User: The target is a helix-turn-helix transcriptional regulator from Paraburkholderia nemoris, possibly just one domain of it. How does the starting minibinder sit on it?

Target: MSGSKRAVNRALMYEHTRSYVRSNLQEGGLSPEGVIESPGLSRSTIYRLFEHDGGLGAYIRQLRLRAAADDLVRFPKTAIKDIGYSVGFNSASHFTRAFRDAYEITPQELRLNSYRYLHAEQR

Starting binder: MTLRRRLKRRYRRFIRRLKRRLRRAGSRSKLRKISRYIFKAVALFAAFNSGSISDDSFAALLAALIADADADADDDDDDDEAA

Predicted structure:
């Protein structure tokens, strides 16, 4: 198999797996193990596909944190803990820590800064 | 060190610097400017982390955002607003 054909197949598998994860993101049982049990995927293949992401588990977490960042801005009156639960975290403290570890800013800080920026357009 | 790791480190350093500037900001105008950069940096990094933009696109956009923030910081030498 040529190098370009192998690269195309890998890219297609990567996009297919990412699409599956995005479609199932809010399911509480979504895990790397559950994804690996899908037909046509092996543990070693998933490891190579998601190496740049730090693993499939890290990728799932990154998507949940992205959704949370959007929701913190979109729903300013919803409790921080409830934002975390709604995107698939099972602990408010885990959510806050994961968010800060990823973004170097707490959920509360993001919400405050988004409010300040958005109100710069008001009188 | 990989490109992805260097980009994450650059983002973290930038956010920490913006947070320090936010703590020292003495006017509502400065607070709003700094908050804008924080908000945009986090949104950009969220897109990068979720794979919505390529590593190269993130690198270019982050560099531009840092440059804009640095230019505004130079203008904050107490002459720009006449506080």
């Amino acid at each position: 198999m040529s190098g370009s054909k192998r690269a195309v197949n890998r890219a297609l598998m990567y996009e297919h797996t990412r699409s599956y994860v995005r479609s199932n993101l809010q399911e509480g049982g979504l895990s790397p193990e559950g994804v690996i049990e899908s037909p046509g995927l092996s543990r070693s293949t998933i490891y190579r596909l998601f190496e740049h992401d730090g693993g499939l588990g890290a990728y799932i977490r990154q998507l949940r944190l992205r959704a949370a960042a959007d929701d913190l801005v979109r729903f300013p009156k919803t409790a921080i803990k409830d934002i975390g639960y709604s995107v698939g975290f099972n602990s408010a403290s885990h959510f806050t820590r994961a968010f800060r570890d990823a973004y170097e800013i707490t959920p509360q800080e993001l919400r405050l800064n988004s409010y300040r920026y958005l109100h710069a357009e008001q009188r | 060190m990989t490109l992805r790791r260097r980009l994450k480190r650059r983002y973290r350093r930038f956010i920490r610097r913006l947070k320090r500037r936010l703590r020292r900001a003495g006017s509502r105008s400065k607070l709003r400017k700094i908050s804008r950069y924080i908000f945009k940096a986090v949104a950009l990094f969220a897109a990068f982390n979720s794979g919505s933009i390529s590593d190269d696109s993130f690198a270019a956009l982050l560099a531009a955002l840092i440059a804009d923030a640095d230019a505004d910081a130079d203008d904050d030498d107490d002459d720009d607003e006449a506080a």

Model: All structures and binding effects here are model predictions, so experiments might disagree. The binder's first helix lies against target Y103 and E104. Its second runs from target A120 and Y117, past N113 and the nonpolar V73 and L110, to R66 and Q62. The following loop reaches target R18.

User: What does R4→K/Y11→L/R36→M/A46→E do to the starting design?

Model: The modelled interaction gets much weaker, with no reliable pose. In the baseline, binder Y11 hydrogen-bonds to target Y103's backbone, which leucine's side chain cannot do, and A46 fits against target R66 and Y103, where glutamate may be crowded. No mutation can be singled out.

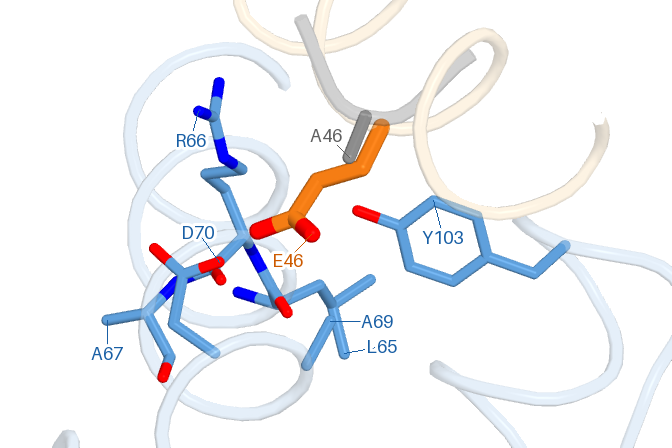
A46→E overlaid on the earlier pose near target R66 and Y103, with the old side chain gray, the new orange and target residues blue. Each close-up shows one of several predicted models, with close polar atoms joined by dashes; a bond that most other predictions lack is treated as absent in the text.

User: And S35→N/A47→Q, in the second helix?

Model: This also greatly weakens the modelled interaction, leaving the pose uncertain. Binder S35 hydrogen-bonds to target N113 and rests against R116, whereas A47 only grazes R66. Asparagine may fit serine's place poorly.

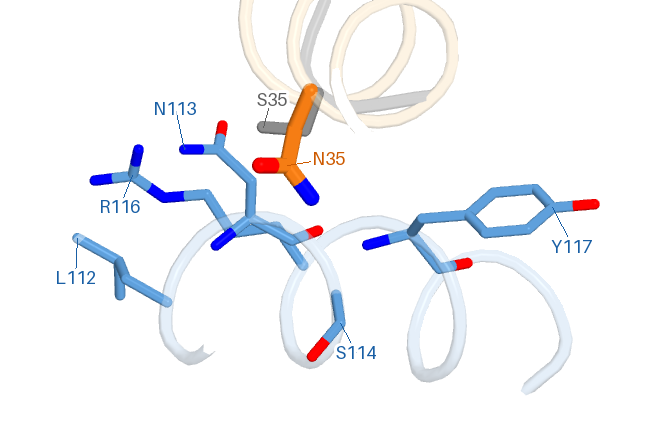
S35→N overlaid on the earlier pose near target N113 and R116.

User: What about Y11→H/I38→L?

Model: The modelled interaction is far weaker, without a dependable pose. Histidine may not reach tyrosine's backbone partner, target Y103, and leucine branches differently from the isoleucine lying against target N113. Either could matter.

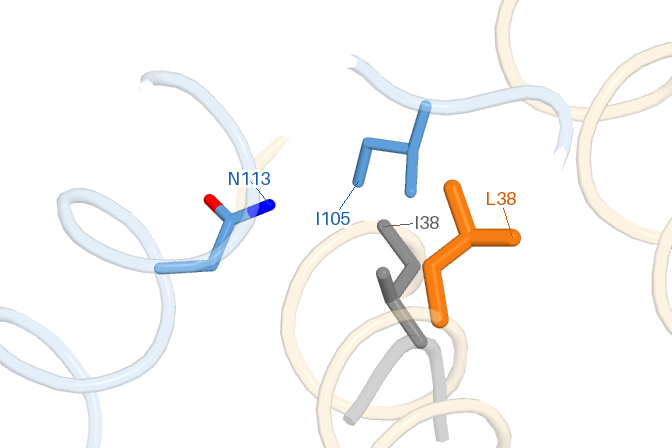
I38→L beside target I105 and N113.

User: How does S35→W/S50→E fare?

Model: It makes the modelled interaction much weaker, and no convincing pose emerges. Both serines hydrogen-bond to the target, S35 with N113 and S50 with R66. Glutamate could in principle pair with arginine, but both replacements may be too large.

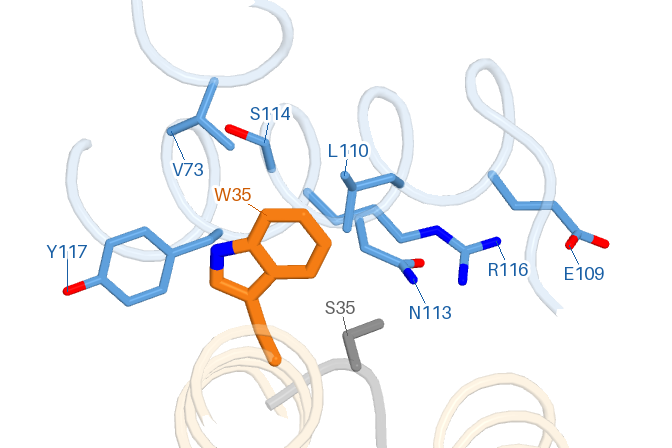
S35→W among target N113, R116 and Y117.

User: And R36→I/V42→S?

Model: Again the modelled interaction weakens sharply and the placement is unreliable. Binder R36 lies against target Y117, and V42 against Y103 and L110. Shortening one and making the other polar plausibly costs packing, so the starting design remains the baseline.

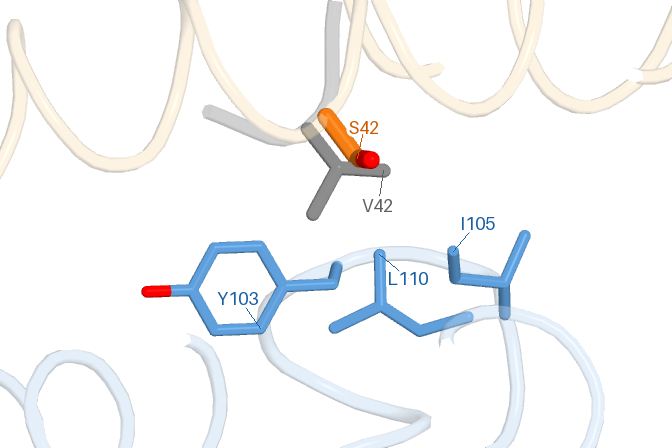
V42→S near target Y103, I105 and L110.

User: What happens with R36→K/N49→K?

Model: The modelled interaction gets stronger, making this the baseline. Both positions keep their target partners, Y117 and Q62 respectively, while binder F39 gains target L118 and binder K40 meets Y117. The second helix may settle more snugly, though neither lysine is tested alone.

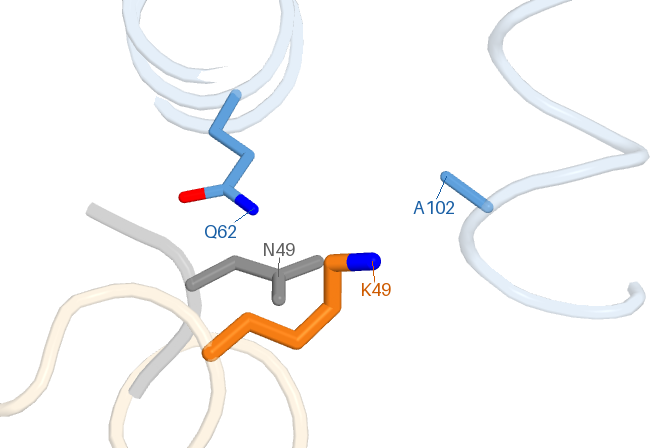
N49→K near target Q62 and A102.

User: What does I15→M/S50→T do?

Model: It strengthens the modelled interaction, and both mutations carry forward. In the first helix, M15 adds target I105 to its contact with E104. T50 keeps the hydrogen bond to target R66, packs against Q62 and L63, and bonds through its backbone to R18 and R22. Threonine's extra methyl may fill space while preserving the hydroxyl. Binder K19 loses its salt bridge to target E109.

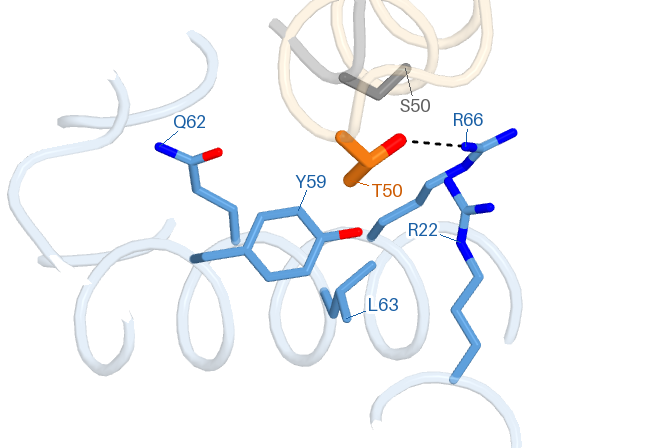
S50→T among target Q62, L63 and R66.

User: And R28→E/A43→F/F45→Y/G51→R?

Model: A stronger modelled interaction makes this the new baseline. Where alanine had no steady contact, F43 covers target A69, D70, V73 and L110, a largely nonpolar patch suited to a ring. Loop residue R51 retains its backbone bond to target R18, adding packing on H52 and a salt bridge with D53. Y45 stays against target Y103, and E28 has no lasting contact. F43 and R51 seem the likeliest contributors, outweighing lost bonds to target R22.

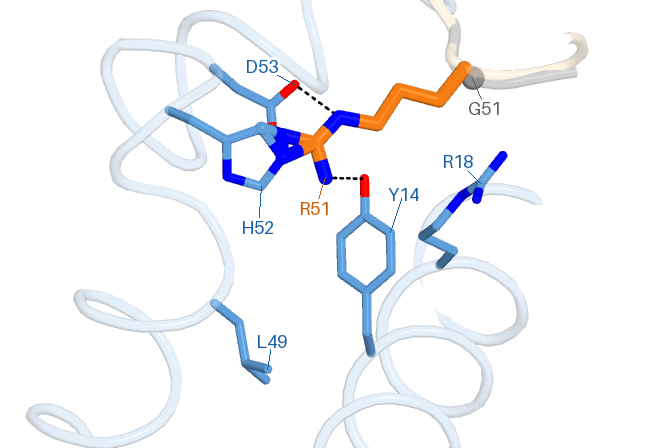
G51→R beside target R18, H52 and D53.

User: What about R32→E/D79→A?

Model: The modelled interaction is essentially unchanged, so the baseline stays. Binder E32 keeps touching target A120 and adds a salt bridge with R123, perhaps too exposed to help. Position 79, in the third helix, has no steady contact either way.

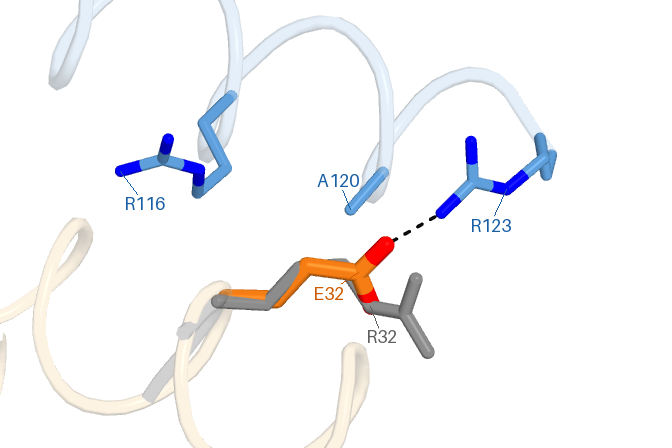
R32→E near target A120 and R123.

User: How about S35→H/F43→L?

Model: Here the modelled interaction gets weaker. Leucine only brushes target A69 and D70, giving up phenylalanine's coverage. H35 replaces serine's hydrogen bonds with bonds to the backbone of target N113 and S114, while binder F39 loses target S114 and Y117. Histidine may displace that ring, but either mutation could be responsible.

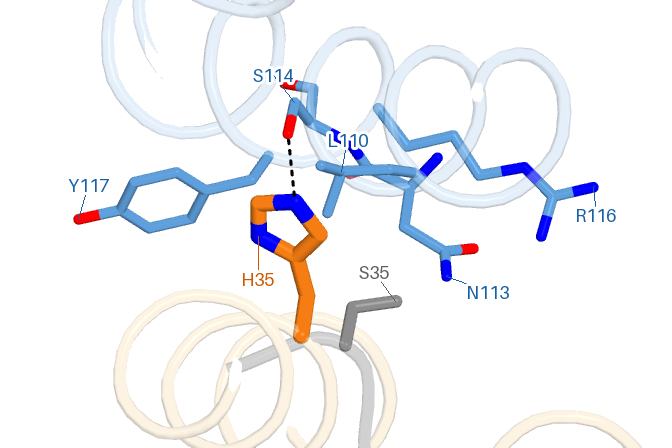
S35→H among target N113, S114 and Y117.

User: And R32→E/F39→Y?

Model: The modelled interaction holds about level. Binder E32 again pairs with target R123. Y39 keeps target V73, S114 and Y117 but loses L118, so its hydroxyl brings no evident benefit.

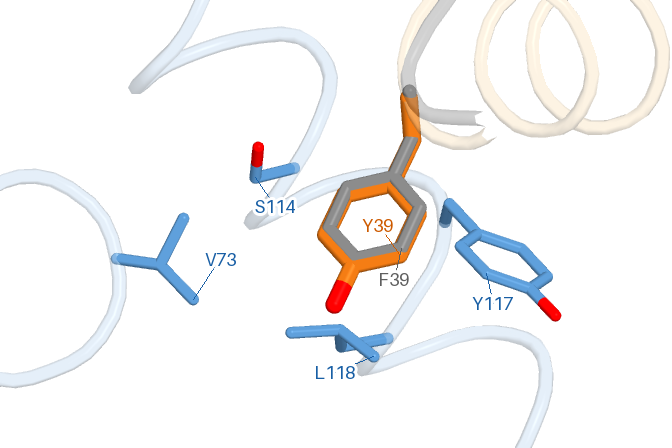
F39→Y among target V73, S114, Y117 and L118.

User: What does R5→E/A47→Q do?

Model: It leaves the modelled interaction much the same. Position 5, in the first helix, has no steady contact, and Q47 skims target R66 as alanine does. This points toward S35→N as the earlier problem, although the baseline has since changed.

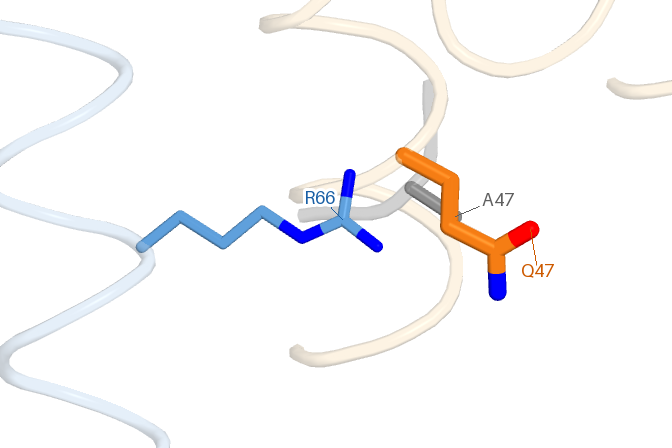
A47→Q beside target R66.

User: And L31→K/R32→E?

Model: There is no real shift in the modelled interaction. Both new side chains pack against target R116, and binder E32, E28 and R12 form salt bridges with target R123, R116 and E104 respectively. Binder F39 loses target L118. Extra charge pairs evidently need not bring a net gain.

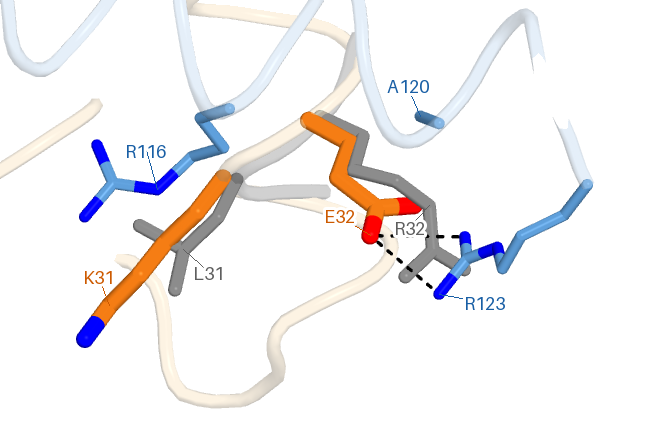
L31→K/R32→E near target R116, A120 and R123.

User: What happens with I38→H/K40→M?

Model: The modelled interaction weakens. Binder H38 adds a hydrogen bond to target N113 and touches I105, but M40 loses lysine's light contact with Y117. Binder K19 and S35 also lose hydrogen bonds to target E104 and R116, suggesting that histidine may disturb the fit.

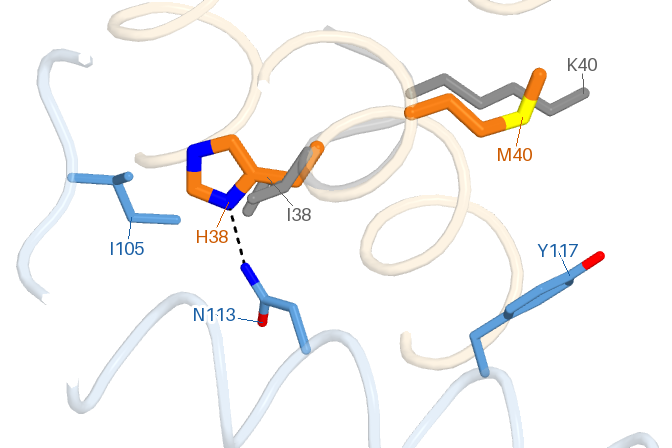
I38→H/K40→M near target I105, N113 and Y117.

User: And R32→E/A47→Q together?

Model: The modelled interaction stays about where it is. As in their other pairings on this baseline, binder E32 bridges to target R123 and Q47 hardly reaches R66.

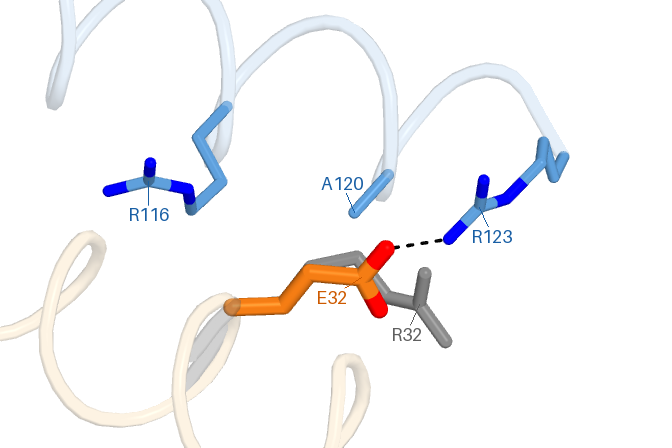
R32→E near target R116, A120 and R123.

User: What about R32→M/Y45→F?

Model: Little changes in the modelled interaction. Binder M32 still touches target A120, and F45 still rests on Y103. Neither arginine's charge nor tyrosine's hydroxyl seems necessary.

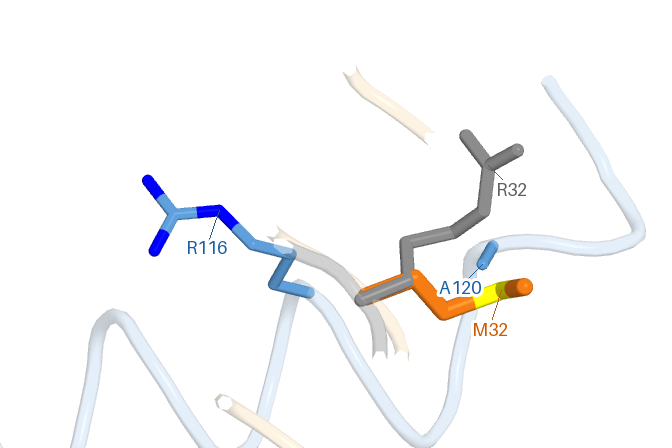
R32→M near target R116 and A120.

User: How does L31→V/S52→D fare?

Model: The modelled interaction is about as strong as before. In the binder's loop, D52 turns glancing contacts into salt bridges with target R18, R22 and R66. V31 packs against target R116, while binder S35 loses its bond there. That loss, or the cost of stripping water from charges, may offset the bridges.

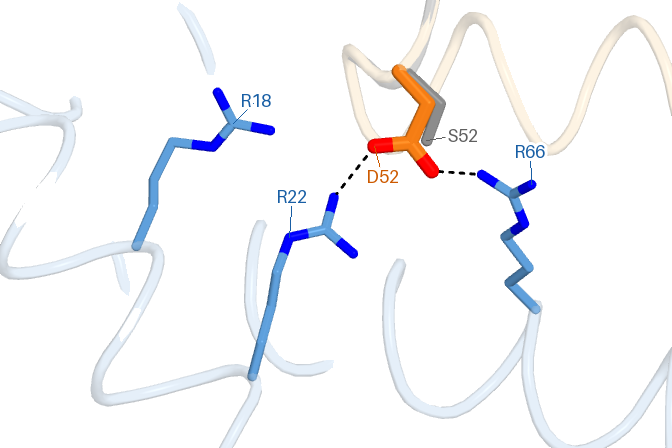
S52→D among target R18, R22 and R66.

User: Which design is best overall?

Model: The baseline carrying I15→M/R28→E/R36→K/A43→F/F45→Y/N49→K/S50→T/G51→R. Its modelled interaction is much stronger than the starting design's, with a confidently predicted interface.

Final binder: MTLRRRLKRRYRRFMRRLKRRLRRAGSESKLRKISKYIFKAVFLYAAFKTRSISDDSFAALLAALIADADADADDDDDDDEAA

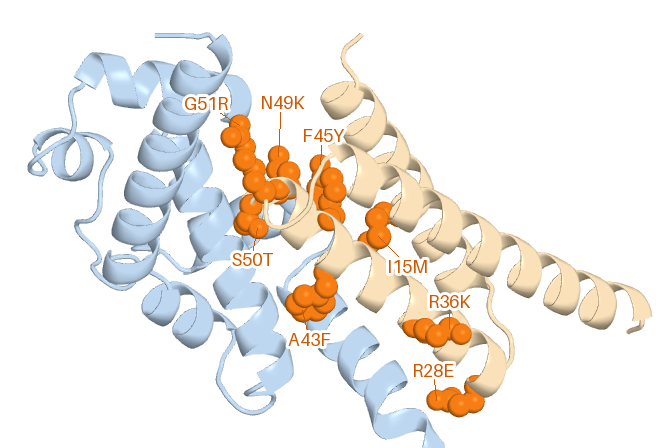
The final complex, target pale blue and binder pale orange, with side chains that differ from the start as orange spheres.

User: So what does this target want from a binder?

Model: The predictions favor nonpolar packing along the binder's second helix: an aromatic ring at 39 against target V73 and Y117, valine at 42 against Y103 and L110, phenylalanine at 43 over A69 and V73, and a ring at 45 against Y103. Small hydroxyl residues suit 35 and 50, bonding to target N113 and R66. The best design also has lysines at 36 and 49, R51 pairing with target D53, and Y11 and M15 against the target's Y103 to I105 stretch.

The predictions argue against enlarging binder S35 or A46, shrinking V42 or F43, and replacing Y11 or I38, though these mutations all come in combinations, so individual blame is uncertain. Binder positions 31, 32 and 47 appear tolerant, and added salt bridges from 32 or 52 bring no clear predicted gain.